# Reading a nanobody interface, edit by edit

The starting design is a nanobody that sits against an organic solvent tolerance-like N-terminal domain-containing protein from Flavobacteriales.

Target sequence: MKNIYALLFIMLSFSFFGQEEIPEISWDDLVIKDFEEATSETGGTFKKAVLTKEQKALDGTKIIMAGNYHVLDNFGSKTYLLSREEIIMHPMQRDEVIRLKMDKDPEIYFGRKLKISGVLHIDTDPEAETIYYITDVKKVKNTGKIEGED

Starting nanobody: QVQLQESGGGLVQAGDSLRLSCAASGRTSSIVIMGWFRQAPGKEREFVAGIFWSGGSTHYADFVKGRFTISRDNVKNTVYLQMNSLKPEDTAVYYCAALAFGPPSSTRFLDLYWGQGTQVTVSS

Here is the predicted structure of the unmutated complex.
């Protein structure tokens, strides 16, 4: 009986007041230390990320992350990215970018500092555009409040 | 793999204009952004201007804004840098750069390719 009330209270608090104690992760937490070669069914080669136990545990969790926001426009298809590097004219490893799954942004950005919250997903499929992507993206204001919180 | 070839550099007087060109070849369909960097003797290479290949949006370093204009010709796979009101401090080797998606066999999401550079010398 006590555990049911505590569980319901936690769920209501989480849903109603948002993400107290949401961890902020760093780019160092996302570094892929190992890649293994793999061959597709058609014979092509690709590099597949090897995750640590700690990285696997991040998959599907709500997090806060800071980085540099970019909007890439590739033949009318927009890709929204958070990157470790400030300037987009820089080589980037696959573990140095996070795709943001979000509604259309009408502006094109060539880099802008941004802190966000959302649900982190890790995709080691070799056909995935990025290893990391975030859903339910919300901006984190300078006050520490998550956009749309209230 | 992307290959870049600059042209249009030279020796000019302060106040003159120059137009630099950069032609891209190879895997040009993977290009996302093209741009220009420069490197003066004894200094680090610094960003000058960039242009998104498909959308045409531009970005300029603060020090050249208003004097330099970047543009592109998608048919020729060529980017241009129009440099006006040149000053002696603009003297540098100017490098074309292309940012392109990495291939599936690599650990890179974006790769940066460089031309060999073209010298611009502005005398007083």
């Amino acid at each position: 009986m006590k555990n049911i009330y505590a569980l319901l209270f936690i769920m209501l608090s989480f849903s109603f007041f948002g993400q107290e104690e949401i961890p902020e992760i760093s780019w160092d937490d996302l570094v892929i230390k190992d890649f293994e070669e793999a061959t597709s069914e058609t014979g092509g080669t690709f590099k597949k990320a090897v995750l640590t136990k700690e990285q696997k545990a991040l998959d599907g969790t709500k997090i806060i992350m800071a980085g540099n926001y970019h909007v890439l426009d590739n033949f009318g298809s927009k890709t929204y990215l958070l990157s470790r590097e400030e300037i987009i004219m820089h080589p980037m490893q696959r573990d140095e970018v996070i795709r943001l799954k979000m509604d259309k942004d009408p502006e094109i950005y060539f880099g802008r500092k941004l802190k966000i919250s959302g649900v982190l997903h890790i995709d080691t499929d070799p056909e995935a555009e990025t290893i990391y992507y975030i859903t339910d993206v919300k901006k984190v204001k300078n006050t520490g409040k998550i956009e749309g919180e209230d | 793999q992307v290959q870049l070839q600059e042209s249009g550099g030279g020796l000019v007087q302060a106040g003159d204009s120059l137009r630099l060109s950069c032609a891209a070849s190879g895997r040009t369909s993977s290009i996302v952004i093209m741009g220009w960097f420069r490197q003066a003797p004894g200094k680090e290479r610094e960003f000058v201007a960039g242009i998104f290949w498909s959308g045409g949006s531009t970005h300029y370093a603060d020090f050249v804004k208003g004097r330099f204009t970047i543009s592109r010709d998608n048919v020729k796979n060529t980017v241009y840098l129009q440099m006006n009101s040149l000053k002696p401090e603009d003297t540098a080797v100017y490098y074309c750069a292309a940012l392109a998606f990495g291939p599936p066999s690599s650990t890179r999401f974006l790769d940066l390719y460089w031309g060999q550079g073209t010298q611009v010398t502005v005398s007083s």

Residues are numbered sequentially along each chain, not by an antibody scheme. All structures and effects here are a structural model's predictions, plausible but unverified by experiment.

The binder's CDR3 lies along the target's loop from I88 to R94, forming backbone hydrogen bonds with M92 and R94. Binder residues I33, F37, F47 and L99 gather around the target's M89, while CDR2 meets the target's L72 to F75 stretch and F110. Every edit is made in the binder, on the best design so far.

## 1. T107S

Q: In CDR3, T107 touches the target's F35 and K47 and hydrogen-bonds to its Q93 and, backbone to backbone, R94. Going by the prediction, would I regret ordering T107S?

A: Probably; predicted binding gets worse. Serine keeps both hydrogen bonds and F35 but loses K47, suggesting that threonine's methyl group fills useful space.

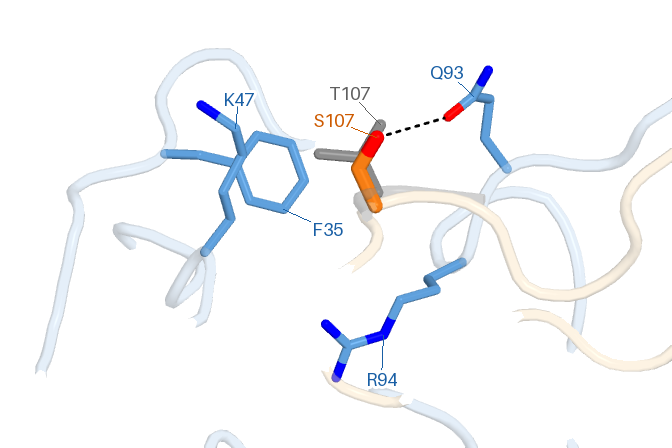
T107S near the target's F35, K47, Q93 and R94, with the old side chain gray, the new one orange and target residues blue. Only one of the repeated predictions is pictured each time, with dashes for its possible hydrogen bonds; the text counts only contacts that most of the models share.

## 2. T107P

Q: The same threonine offers the target's Q93 a hydroxyl and its F35 and K47 a surface to rest on. How is predicted binding affected by T107P?

A: Negatively. Only the backbone bond to R94 survives here, and the binder's F101 leaves the target's L72. Proline has no hydroxyl, and its rigid ring may distort CDR3.

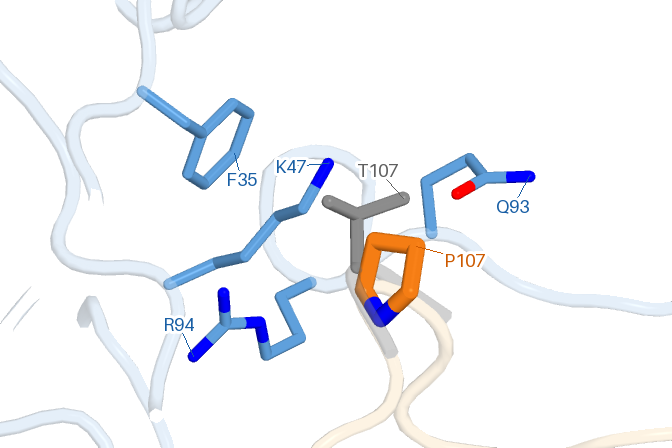
T107P with the target's F35, K47, Q93 and R94.

## 3. S54H and H59V

Q: In CDR2, S54 hydrogen-bonds to the target's backbone at D73 and F75 and touches N74 and F75; H59 meets the target's F110. Does the S54H, H59V mutant weaken or strengthen the modelled association?

A: Neither, so it is not kept. H54 retains the touches without the hydrogen bonds, and V59 still reaches F110. Those bonds may matter little, or the edits may offset each other.

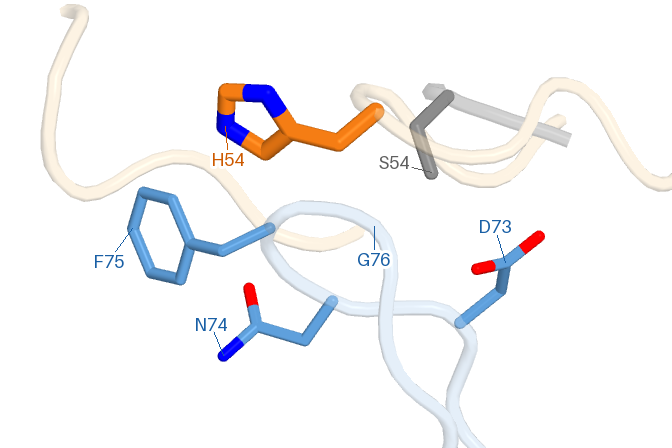
S54H with the target's D73, N74, F75 and G76.

## 4. S29T

Q: S29, in CDR1, only grazes the target's F75. Is S29T an order I should expect to regret?

A: No, it improves predicted binding, and this mutant becomes the best design so far. T29 merely brushes the target's N74, so contacts do not explain the gain. Its branched side chain might steady CDR1.

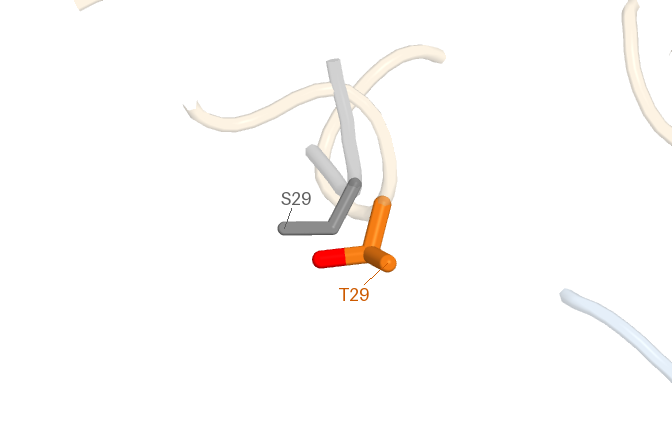
S29T, with no target residue close enough to be drawn.

## 5. F52N

Q: The ring of F52, in CDR2, rests against the target's L72 and F110. What does F52N do to computed binding?

A: It lowers it. Asparagine trades both contacts for a hydrogen bond to the target's D73 backbone, and the binder's L110 loses the target's I87. The bond apparently cannot replace a broad nonpolar ring.

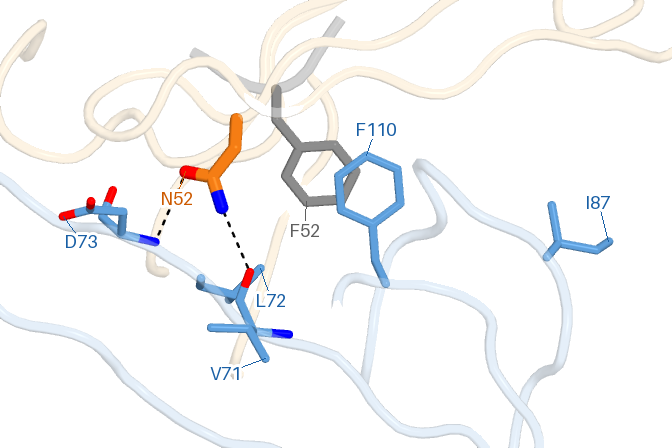
F52N with the target's V71, L72, D73, I87 and F110.

## 6. T107Y

Q: T107 sits by the target's F35 and K47, bonded to Q93 and R94. Is T107Y predicted to loosen or tighten the association?

A: To loosen it. Tyrosine touches the target's F35, Q93, R94, D95 and I131 and keeps the R94 bond, but loses the Q93 bond and the K47 contact. The binder's P104 also loses its backbone bond to K47. The site seems to suit threonine's particular size and hydroxyl placement.

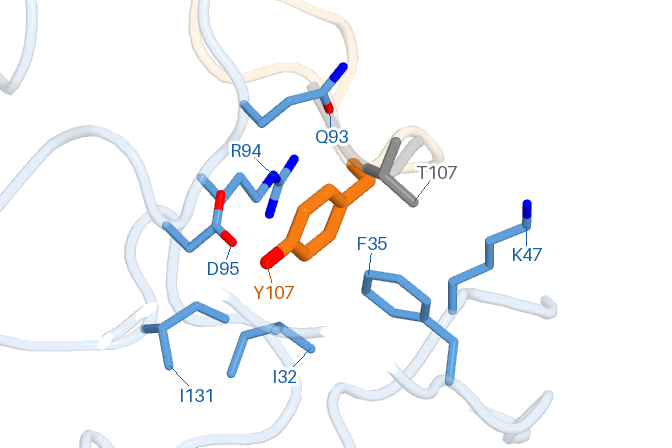
T107Y with the target's I32, F35, K47, Q93, R94, D95 and I131.

## 7. A97F

Q: A97, at the base of CDR3, makes slight contact with the target's M89. Would the model have me regret ordering A97F?

A: Very likely; predicted binding gets much worse. F97 reaches the target's I88, but the binder's I33 and L99 lose M89, and its R108 loses the target's P91. The ring probably crowds the space around M89.

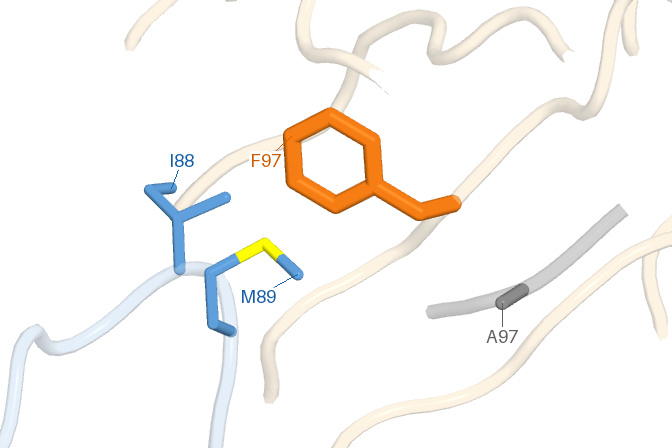
A97F with the target's I88 and M89.

## 8. F52L

Q: F52 spans the target's L72 and F110. How does modelled binding respond to F52L?

A: It falls steeply. Leucine keeps F110 but loses L72, and a new contact between the binder's F109 and the target's E129 does not make up for it. With asparagine also falling short, the aromatic shape seems to matter beyond simple greasiness.

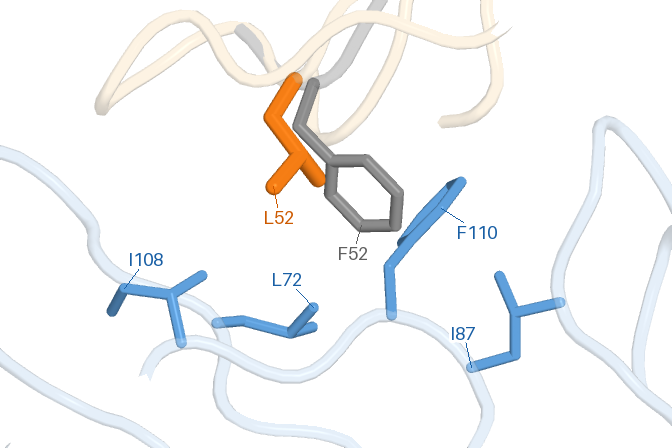
F52L with the target's L72, I87, I108 and F110.

## 9. L99V and F101N

Q: In CDR3, L99 leans on the target's M89 and F101 on its L72. Do L99V and F101N together weaken or strengthen the predicted association?

A: They weaken it greatly. V99 shifts to the target's I88, and N101 finds no lasting partner. The binder's I33 and F47 lose M89, while its F37 and F109 pick up the target's I88 and E129. Lost nonpolar surface is a likely cause, though the blame cannot be divided.

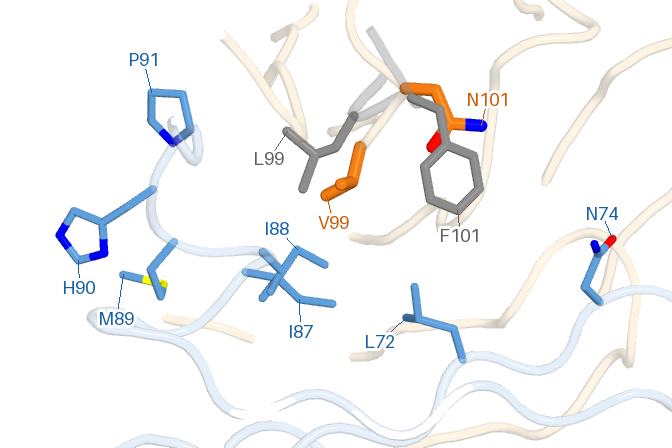
L99V and F101N with the target's L72, N74 and I87 through P91.

## 10. L110R

Q: The binder's L110, in CDR3, nestles against the target's I87 and M92 and shares a backbone bond with M92. On predicted binding, is L110R a regrettable order?

A: It looks so; the prediction is far worse. The model cannot place this mutant reliably, so its contacts are unknown. A charge among nonpolar side chains is plausibly costly.

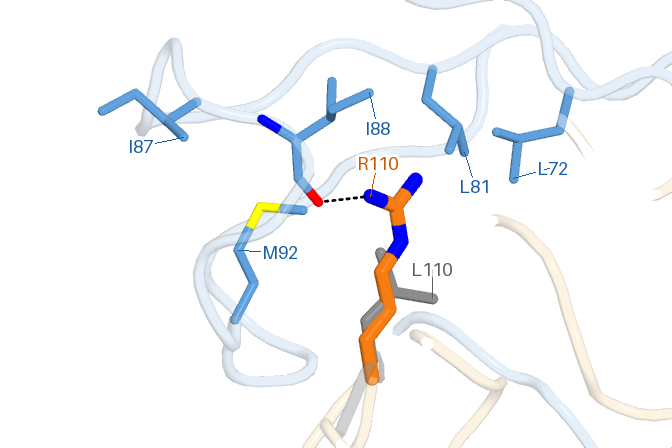
L110R with the target's L72, L81, I87, I88 and M92.

## 11. P104Y

Q: P104, in CDR3, touches the target's F46 and bonds to its K47 through the backbone. How is expected binding affected by P104Y?

A: It isn't, really, and proline stays. Tyrosine keeps the K47 bond and swaps F46 for the target's E127, touching it and hydrogen-bonding to its backbone. The binder's L99 gains the target's H90. Gains and losses seem to balance.

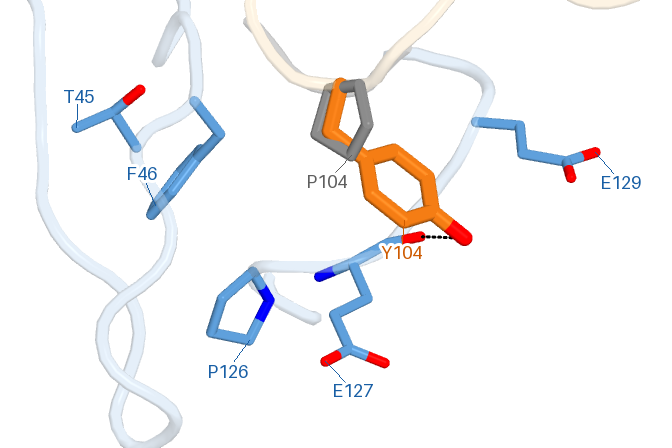
P104Y with the target's T45, F46, P126, E127 and E129.

## 12. F109L and L110I

Q: In CDR3, F109 lies among the target's L81, M92, R94, V97 and T130, and L110 against its I87 and M92; both bond to M92's backbone. Is the modelled association weaker or stronger with F109L and L110I?

A: Far weaker, with no trustworthy placement on the target. Both replacements are nonpolar, so shape probably matters here, although neither edit is tested alone.

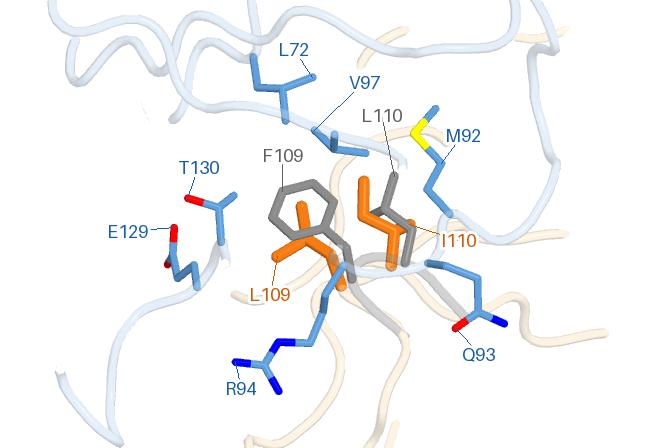
F109L and L110I with the target's L72, M92, Q93, R94, V97, E129 and T130.

## 13. A98F

Q: A98, early in CDR3, only skims the target's M89. Should I expect to regret ordering A98F?

A: No, predicted binding improves, and A98F joins S29T in the best design so far. F98 still only skims M89, and the binder's L99 loses that residue, so the contacts leave the gain unexplained.

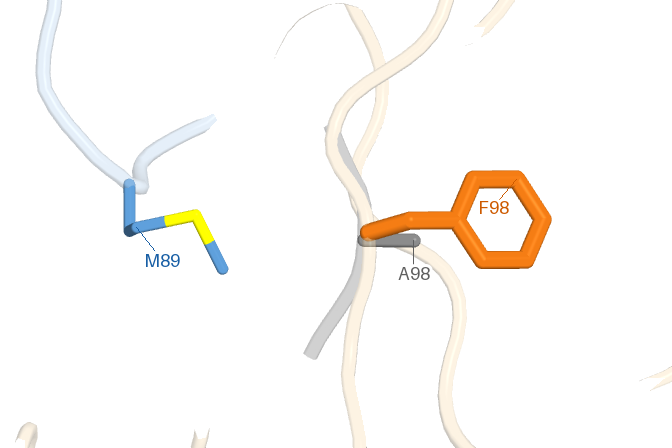
A98F with the target's M89.

## 14. G35R

Q: The binder's G35, in CDR1, has only a glancing contact with the target's M89. What happens to predicted binding with G35R?

A: It drops sharply. Arginine just brushes the target's I88 and M89, and the binder's I33 loses M89, though its F52 and F109 gain the target's L72 and E129. A long, charged side chain probably disturbs this nonpolar cluster.

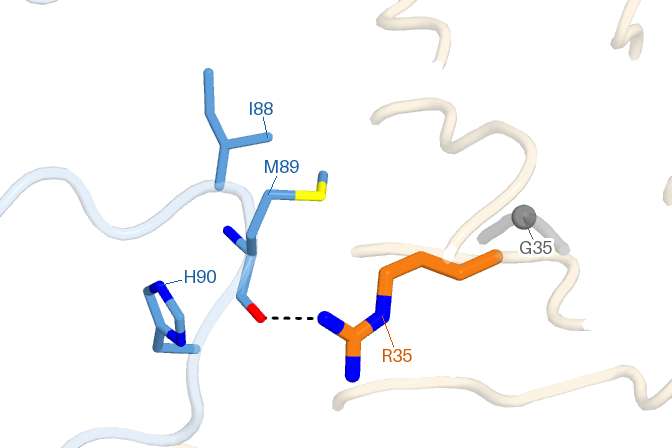
G35R with the target's I88, M89 and H90.

## 15. A97V and F98A

Q: In CDR3, A97 and F98 each lightly touch the target's M89. Does the A97V, F98A mutant weaken or strengthen the computed association?

A: It strengthens it, and both edits are kept. Contact with M89 stays slight, and the binder's I33 loses the target's I87. Since F98A restores the original alanine, A97V alone separates this mutant from the lower-ranked S29T design. The contacts offer no explanation, but valine may fill a space too small for phenylalanine.

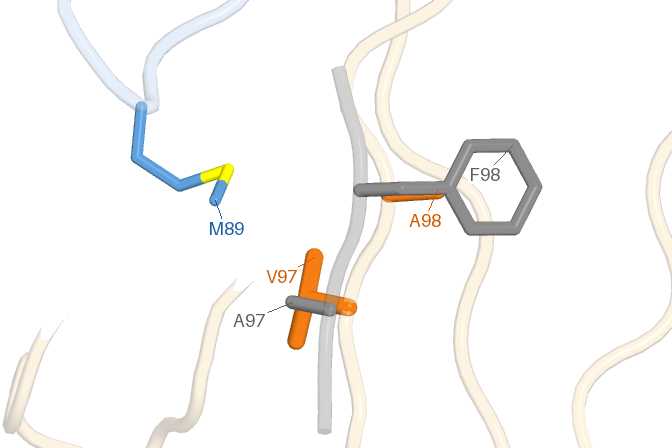
A97V and F98A with the target's M89.

## What this target wants from a binder

The best design overall carries S29T and A97V. It is predicted to bind far better than the start, with a confidently modelled interface.

Final nanobody: QVQLQESGGGLVQAGDSLRLSCAASGRTTSIVIMGWFRQAPGKEREFVAGIFWSGGSTHYADFVKGRFTISRDNVKNTVYLQMNSLKPEDTAVYYCVALAFGPPSSTRFLDLYWGQGTQVTVSS

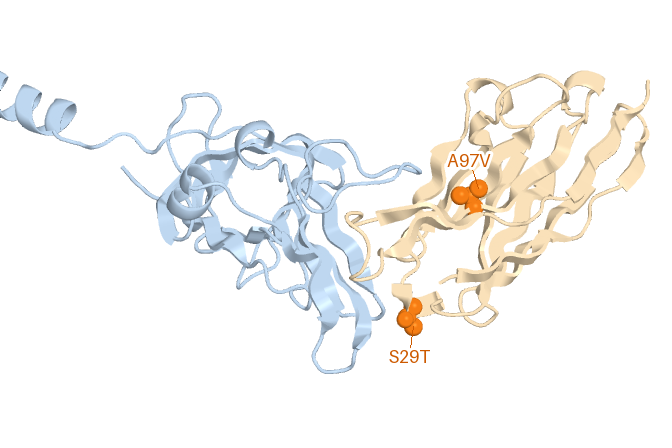
The final complex, with the target pale blue, the binder pale orange and the side chains that differ from the start as orange spheres.

The predictions favor a CDR3 whose backbone bonds to the target's K47, M92 and R94. They favor threonine at binder position 107, with its hydroxyl toward the target's Q93, and F109 and L110 kept together on the nonpolar surface around the target's M92.

They also favor an aromatic residue at binder position 52, which finally rests on the target's H70 and I87, and keeping the binder's L99 and F101 as a pair. The target's M89 is best served by a nonpolar surround, finally supplied by the binder's I33, F37, F47 and L112.

Binder position 104 tolerates tyrosine, and 54 and 59 tolerate a joint change. The lasting predicted gains come from modest enlargements that hardly touch the target: threonine at 29 and valine at 97. The predictions argue against arginine at 35 or 110, a ring at 97, and new contacts bought at the cost of those around the target's M89 and Q93.